Interviewer: A glutamine on one of the target's helices has several binder residues gathered around it. The protein it belongs to is the bacterial endoribonuclease YbeY, and its partner here is a 76-residue minibinder.

Target: MLENKIIVEVNDLTNSDFENSLFFDIVESTIEKSGIECLKRKKISISLALVAPEEMQKLNSQCRNKNEVTDVLSFSEFGADDLCQNKEEEIYLGEIVICPSYIEKSSVLQNVTFEYELAYIVSHGVLHLLGFLHSEKMFSLQEDAVKKVLNKK

Starting binder: MEFLMRILLEVINNTGVARMAESKGELENLAPLVAARFRRRLRREGHPLPTYEEIKEVLAELIRESKPEDFNLRPQ

Backbone model:
């Protein structure tokens, strides 16, 4: 049996020096923890964009009618019921847009590391692309995925 | 520039991004999303991947040289 092939295209529009391996590990862990059977033998790709607060505010205003900065926006390729109906060998889940400076401020307020908060938020975005709604199951999956990545030493 | 503008126009119109805007000027607010979809298209076709700054330049030129009717914008 072939394992999943996961591709994360990182578009760092903030000119930060983030290690792409962290984003790959978070996305991979989250997809694994999601337990979605129809994805297990497919090539999976996601775009992840890191934006400044001004760019996030414009996107949130234009696409969600909220004139404010936020931590993450997700633009899924599939509706919740459509994901497993796709029979293609490679599946593009969509785009995740994050605002690292906003996430860093949030991490201070939450009294967690920036790395933890970043992993948590990216995992959240991945689960939304997979069609999950806010629930205790979703939050539990996020925590499990993040712990797996951050406890790898 | 002409090659990149042609492909960018196709990406904007064929991936649904244009429908998120009511005017061609509003397309600039979607630059992060446009860039992700544009780079994805170029990667799949084996072309060099422009930087975000280069994509913004191509987008600005495309908007300047195009009429609103050239985009499949959201109806008013």
């Amino acid at each position: 049996m072939l394992e999943n092939k996961i591709i994360v295209e990182v578009n760092d529009l903030t000119n930060s020096d983030f290690e792409n391996s962290l984003f790959f590990d978070i996305v991979e862990s989250t997809i694994e923890k999601s337990g979605i059977e129809c994805l297990k033998r497919k090539k999976i790709s996601i775009s992840l964009a890191l934006v400044a607060p001004e760019e996030m505010q414009k996107l949130n205003s234009q696409c969600r009618n909220k004139n404010e900065v936020t931590d993450v926006l997700s633009f899924s390729e599939f509706g919740a019921d459509d994901l497993c109906q796709n029979k293609e060998e490679e599946i593009y889940l969509g785009e995740i847009v994050i605002c690292p400076s906003y996430i860093e401020k949030s991490s201070v307020l939450q009294n967690v590391t920036f790395e933890y908060e970043l992993a948590y938020i990216v995992s959240h975005g991945v689960l939304h692309l997979l069609g999950f709604l806010h629930s205790e199951k979703m939050f539990s999956l996020q925590e499990d995925a993040v712990k797996k990545v951050l406890n790898k030493k | 520039m002409e090659f990149l503008m042609r492909i960018l126009l196709e990406v904007i119109n064929n991936t649904g991004v244009a429908r998120m805007a009511e005017s061609k000027g509003e397309l600039e607010n979607l630059a992060p999303l446009v860039a992700a979809r544009f780079r994805r298209r170029l990667r799949r076709e084996g072309h060099p991947l422009p930087t975000y700054e280069e994509i913004k330049e191509v987008l600005a030129e495309l908007i300047r040289e195009s009429k609103p009717e050239d985009f499949n914008l959201r109806p008013q």

How do the two meet?

Designer: All the structures and outcomes here are model predictions, and none has been measured experimentally. That glutamine is target Q62, surrounded by binder M20, E26, N29 and L30. The binder's second helix continues across the target's strands, where its arginines meet E9, N11, Y92 and E95. From the third helix, binder Y52 reaches target L13 and E55.

Interviewer: I need a binder at least as good as the starting one. Does E26F clear that bar?

Designer: Yes, it is predicted to match it. Binder E26, in the second helix, lies against target Q62 and hydrogen bonds to it. Phenylalanine keeps the packing without the bond, so that bond appears dispensable. The starting design remains the current lead, since a tie doesn't displace it.

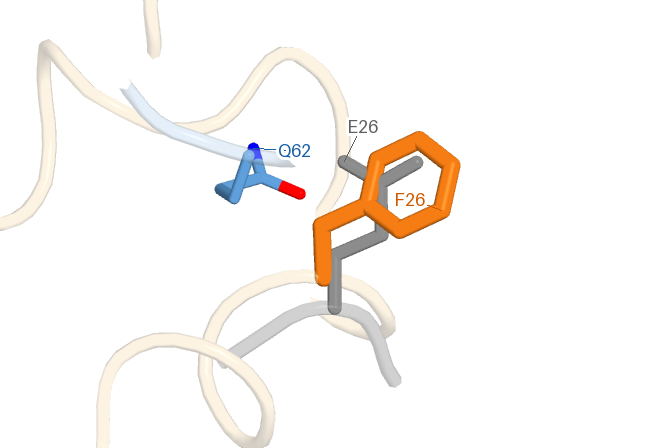
E26F beside target Q62, with the old side chain in gray, the new one in orange and target residues in blue. Only one of the repeated predictions is pictured each time, with dashes for its possible hydrogen bonds; only those that persist from model to model count as bonds in the text.

Interviewer: Does a variant with A21I and L30D bind more tightly than the current lead?

Designer: No, predicted binding is far weaker. Binder A21, in a loop, only grazes target Q62, while L30 rests against it from the second helix. The variant has no reliable placement on the target. Burying a charged aspartate in place of leucine could be costly, but the bulkier isoleucine may also contribute. Neither is kept.

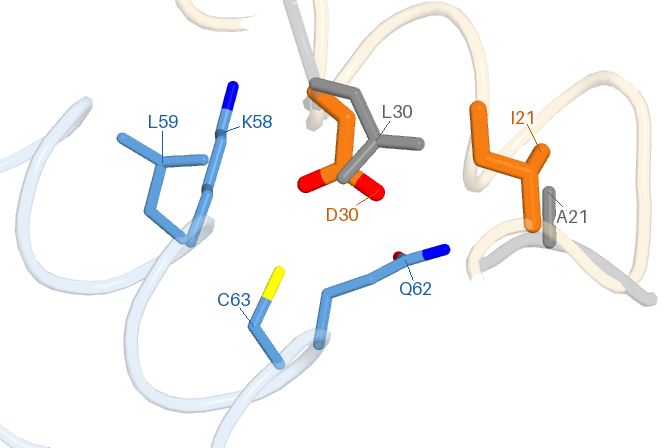
L30D and A21I, laid onto the earlier design's pose, near target K58, L59, Q62 and C63.

Interviewer: Could L33F boost binding?

Designer: No, it is expected to reduce it. Binder L33 fits against F75 and E95 on the target's strands, and with phenylalanine the model cannot settle on a bound arrangement. Both residues are hydrophobic, so I suspect the rigid ring is the wrong size or shape. Leucine stays.

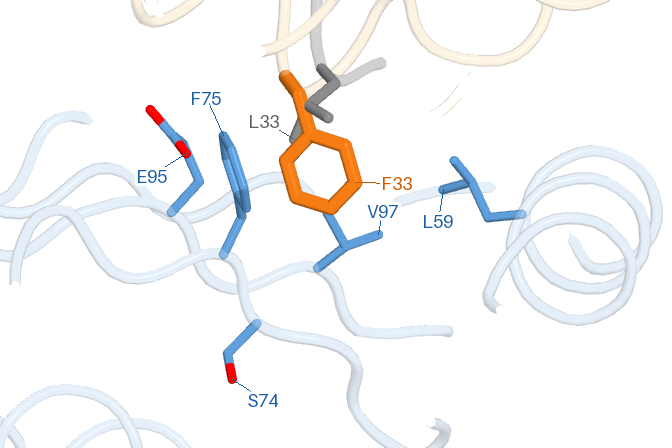
L33F among target L59, S74, F75, E95 and V97.

Interviewer: How would you tag R40L: better, worse or tie?

Designer: A predicted tie. Binder R40 lies against target Y92, and so does leucine, which suggests that this contact uses arginine's hydrocarbon stretch more than its charge. Elsewhere, binder R37 gains a salt bridge to target E77, E26 switches to a backbone hydrogen bond with Q62, and Y52 stops packing against E55. The current lead is unchanged.

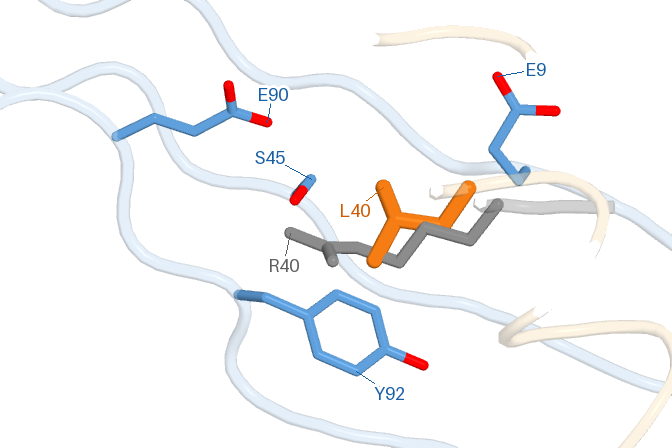
R40L with target E9, S45, E90 and Y92.

Interviewer: Is E26Y at least as good as the current lead?

Designer: Yes, the prediction puts them level. Like phenylalanine, tyrosine covers target Q62, and its hydroxyl doesn't restore the glutamate's hydrogen bond. A flat ring seems an adequate replacement with no advantage, so E26 remains.

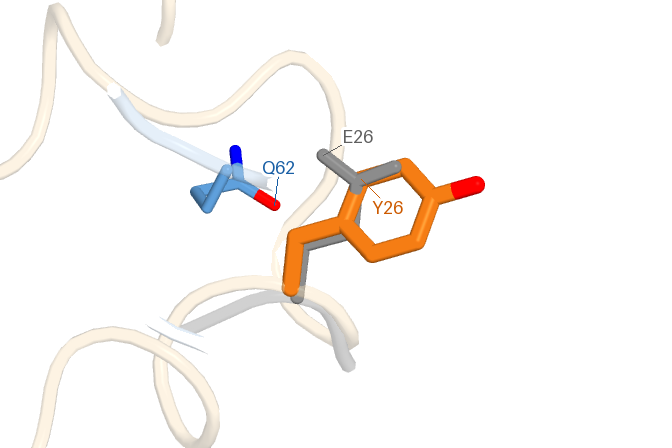
E26Y next to target Q62.

Interviewer: Do M20R and R43F together give tighter binding?

Designer: No, the modelled binding is weaker. The backbone of binder M20 hydrogen bonds to target Q62, and at the far end of the second helix, R43 forms a salt bridge with target E9. The variant's position is too uncertain to read new contacts. Phenylalanine cannot pair with a carboxylate, which may matter, but I can't separate that from the arginine added to the loop. Both are dropped.

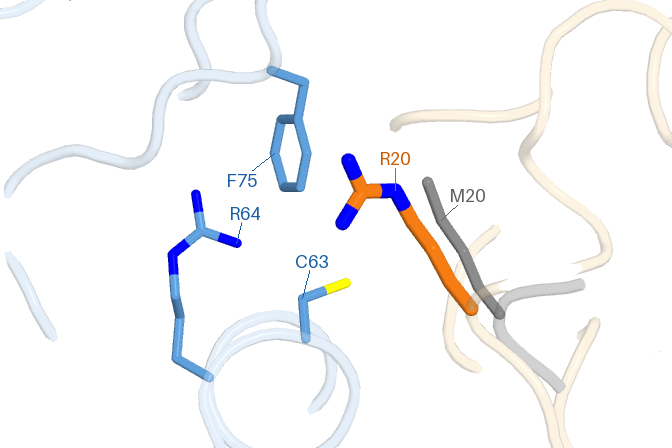
M20R near target C63, R64 and F75.

Interviewer: Might S23K strengthen binding?

Designer: Yes, a boost is predicted. Binder position 23 sits in a loop and has no lasting contact with the target as either serine or lysine. The only interface change is that binder P32 loses its contact with target L59, so the contacts don't explain the gain. The S23K variant becomes the current lead.

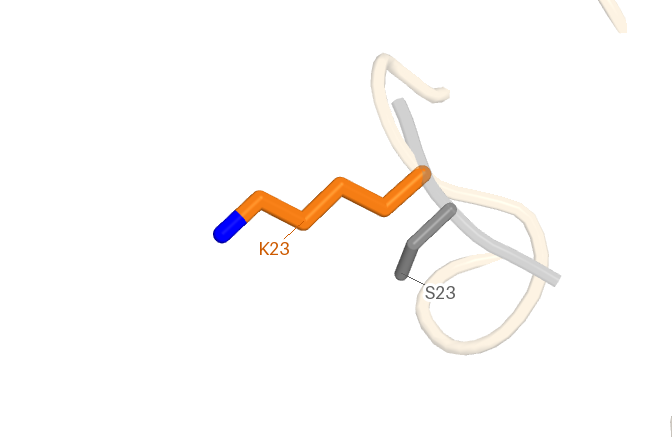
S23K, with no target residue close enough to draw.

Interviewer: Better, worse or tie for V34I?

Designer: A tie, as computed. Binder V34 is in the second helix, but neither it nor the slightly larger isoleucine holds a contact with the target. The substitution isn't carried forward.

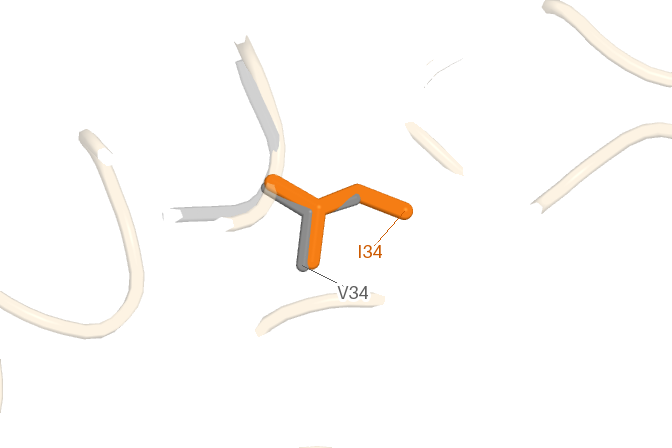
V34I, shown without target residues because none lies close enough.

Interviewer: Does G25E with E65R meet the standard of the current lead?

Designer: Yes, and it is predicted to surpass it. These positions, in the binder's second and third helices, have no steady target contact before or after. Binder R40 does gain a salt bridge to target E9. Replacing a flexible glycine may steady the helix, though that is an inference and neither substitution appears alone. Both join the current lead.

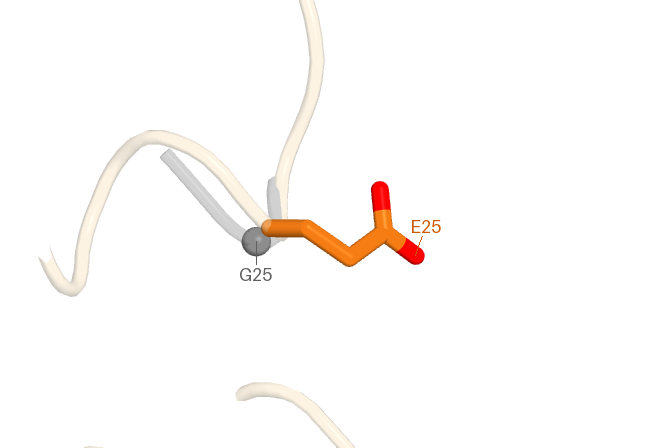
G25E, with no target residue within drawing range.

Interviewer: Does the A36L variant hold the target more tightly?

Designer: Yes, tighter binding is predicted. Binder A36 faces the target's strands but only brushes N11. Leucine reaches N11, S47, A49 and E95, apparently filling space that alanine leaves open. Most of those neighbors are polar, yet their carbon atoms can still support a nonpolar side chain. Binder K56 also gains a salt bridge to target E55. A36L enters the current lead.

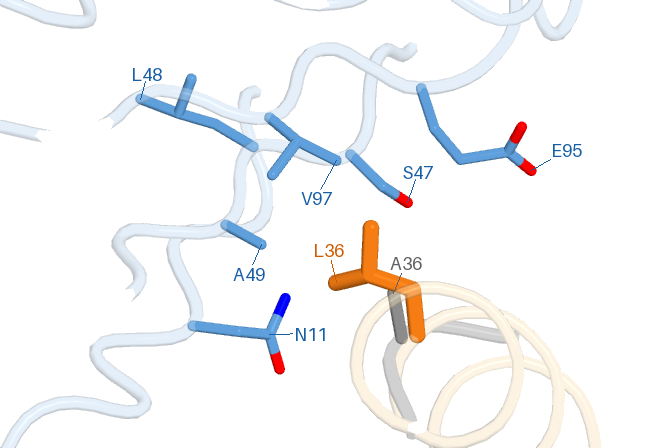
A36L among target N11, S47, L48, A49, E95 and V97.

Interviewer: Could N72E improve binding?

Designer: No, it is expected to stay level. Binder N72 is in a loop near the end of the chain, and neither it nor glutamate engages the target consistently. The current lead keeps asparagine.

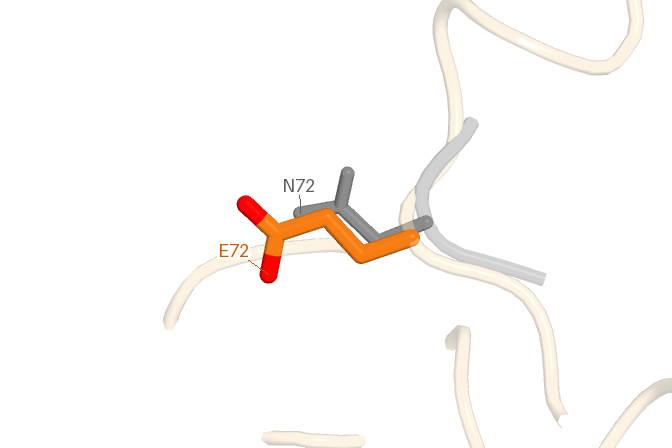
N72E, with no target residue near enough to show.

Interviewer: Which tag does P32V get?

Designer: The model calls it a tie. Binder P32 sits against target V51 and E55. Valine keeps those and adds L13 and V97, but binder N29 loses its contact with target K58, and L36 loses S47. The gains and losses may cancel. Proline stays.

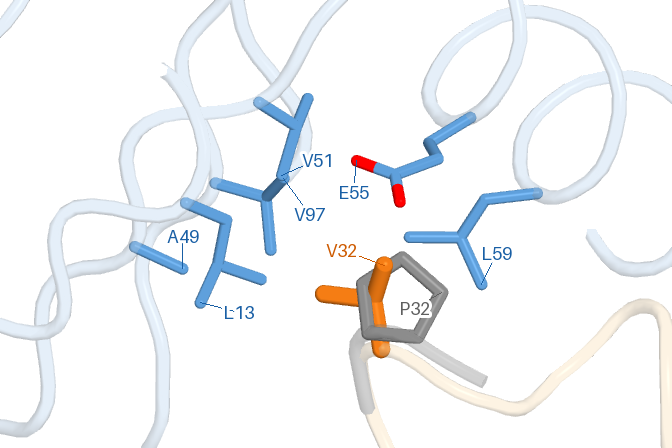
P32V with target L13, A49, V51, E55, L59 and V97.

Interviewer: Does N29H at least match the current lead?

Designer: Yes, it matches it in the prediction. Binder N29 lies against K58 and Q62 on the target's helix and hydrogen bonds to Q62. Histidine, which can also donate and accept hydrogen bonds, reproduces all of that. N29 is retained.

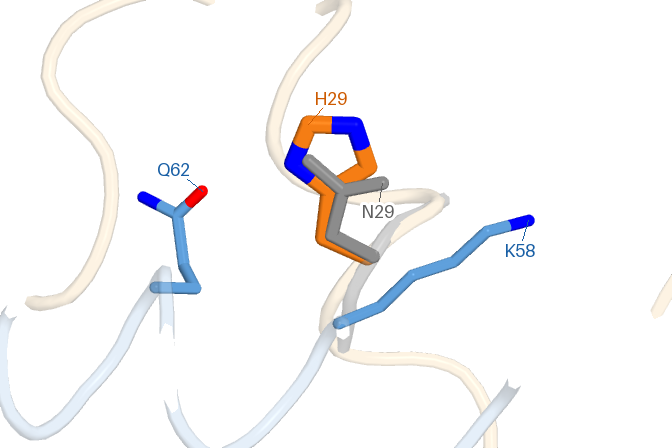
N29H beside target K58 and Q62.

Interviewer: Is binding any tighter with E26L?

Designer: No, it is predicted to be far weaker. The packing and hydrogen bond between binder E26 and target Q62 give way to a complex the model cannot place with confidence. Losing the bond is an insufficient explanation, because phenylalanine and tyrosine lose it too and tie. Leucine's branched shape may suit the spot poorly, though the aromatic variants come from an earlier lead. E26 stays.

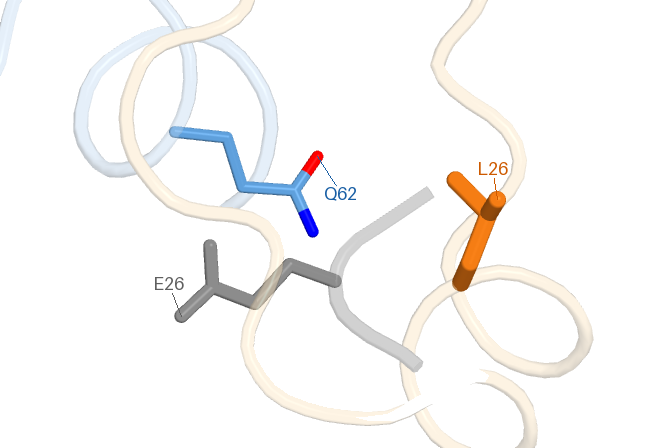
E26L near target Q62.

Interviewer: Could K56R give binding a lift?

Designer: No, computed binding holds about steady. Binder K56, in the third helix, forms a salt bridge with target E55. Arginine keeps the positive charge but hardly reaches E55, so the close pairing seems to add little. The current lead keeps lysine.

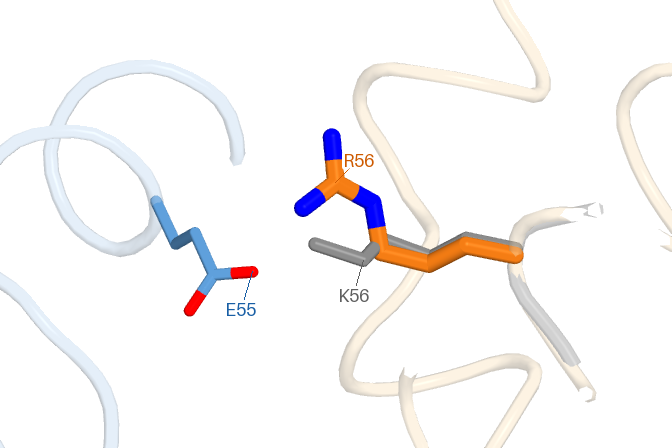
K56R with target E55.

Interviewer: And Y52F: better, worse or tie?

Designer: A predicted tie. Binder Y52 lays its ring against target L13 and E55 and hydrogen bonds to E55. Phenylalanine preserves the packing without the hydroxyl, suggesting that the ring supplies what matters here. Tyrosine remains.

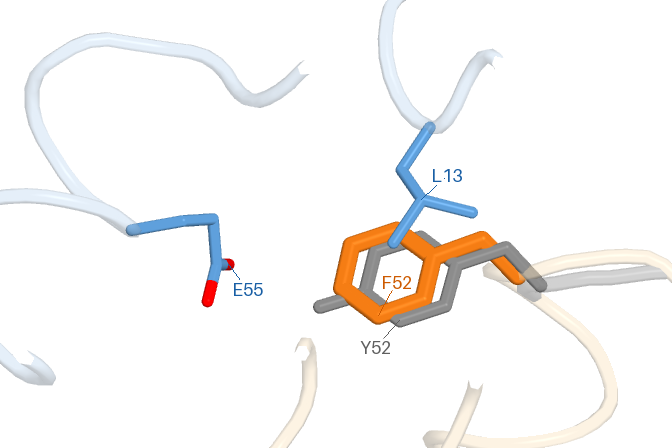
Y52F next to target L13 and E55.

Interviewer: Does a variant with L30I and K56E clear the bar?

Designer: No, it is predicted to fall far short. Isoleucine at binder position 30 keeps the contact with target Q62 and adds L59, while binder M20 gains C63 and P32 gains L13 and L59. But glutamate at 56 replaces a salt bridge with a negative charge close to target E55, and binder Y52 loses both its packing and its hydrogen bond there. Repulsion is a plausible cause, and would fit arginine being tolerated, but L30I may share the blame. Neither is kept.

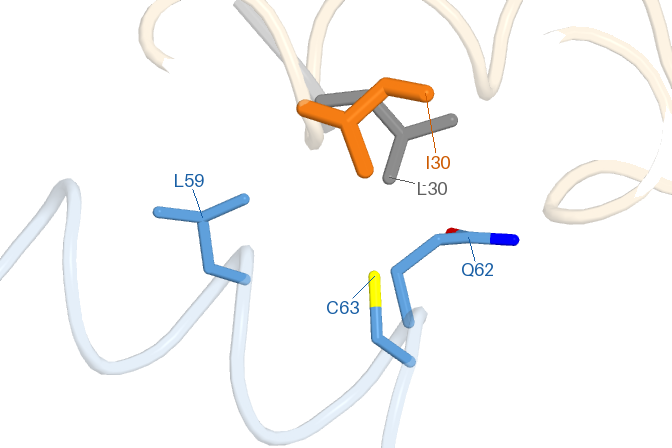
L30I near target L59, Q62 and C63.

Interviewer: Does A35F combined with I55T bind more tightly?

Designer: Yes, according to the prediction. Binder A35 has no stable contact with the target, whereas phenylalanine reaches from the second helix onto N11 and the loop residue L13. Binder R39 also gains a salt bridge to target E9. Binder position 55, in the third helix, makes no steady contact as isoleucine or threonine. The ring offers the more visible explanation, but the gain belongs to the pair, and both enter the current lead.

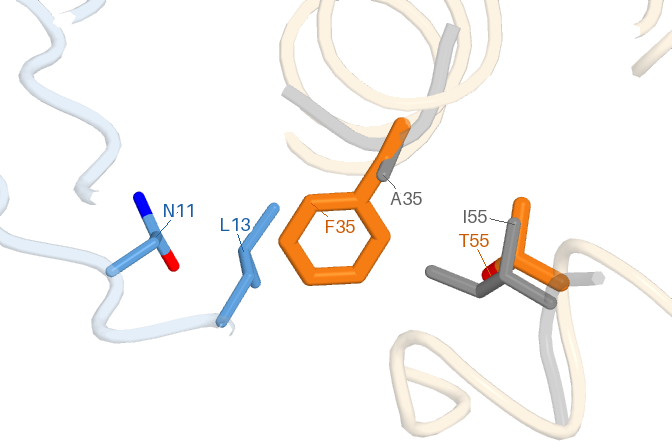
A35F and I55T, with target N11 and L13.

Interviewer: Could F35G with R40V boost binding?

Designer: No, a large drop is predicted. Glycine gives up the ring's contacts with target N11 and L13, while valine still touches target Y92 as arginine does. Binder P32 picks up L13, and Y52 stops packing against E55. The missing ring may be responsible, but glycine and valine are also poorer helix formers than the residues they replace, so either could contribute. The current lead stands.

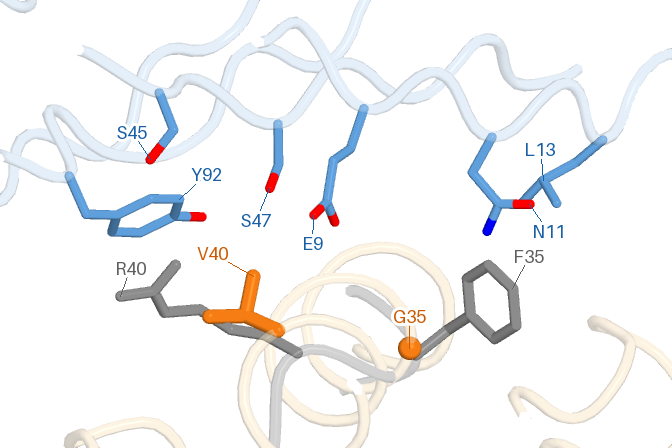
R40V and F35G, with target E9, N11, L13, S45, S47 and Y92.

Interviewer: Which design comes out best overall?

Designer: The one carrying S23K, G25E, A35F, A36L, I55T and E65R. It is predicted to bind far better than the starting design, and its interface is modelled with confidence.

Final binder: MEFLMRILLEVINNTGVARMAEKKEELENLAPLVFLRFRRRLRREGHPLPTYEETKEVLAELIRRSKPEDFNLRPQ

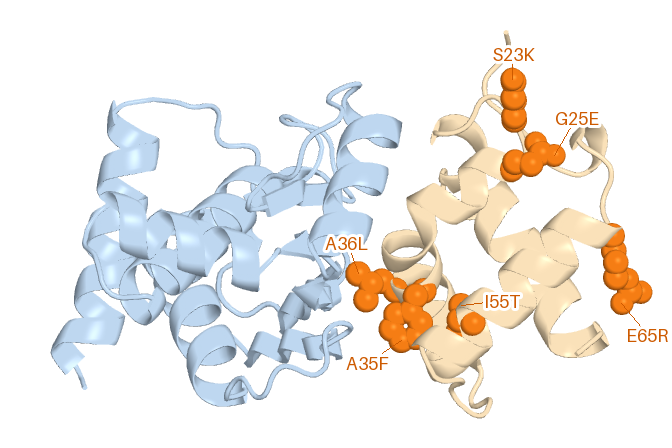
The whole final complex, with the target in pale blue, the binder in pale orange and side chains that differ from the start as orange spheres.

Interviewer: What does this target want from a binder?

Designer: The predictions favor a helix with well-fitted nonpolar side chains facing the target's strands. That means leucine at binder 33 against F75 and E95, and leucine at 36 over N11, S47, A49 and E95. Phenylalanine at 35, over N11 and L13, is favored too, though its effect is never isolated. Around these, the best design has R37 paired with target E95, R39 and R43 with E9, and R40 against Y92, where leucine also serves.

On the target's helix, Q62 is met by the backbone of binder M20, leucine at 30, asparagine or histidine at 29, and glutamate or an aromatic ring at 26. Near target E55, proline or valine suits binder 32, an aromatic ring suits 52, and a positive residue suits 56. Away from the interface, S23K and the G25E and E65R pair are favored for reasons that remain uncertain.

The clearest things to avoid are leucine at 26 and phenylalanine at 33. On the less certain evidence of paired substitutions, the predictions also argue against an acidic residue at 30 or 56, giving up the arginine at 43, and putting glycine in place of the ring at 35.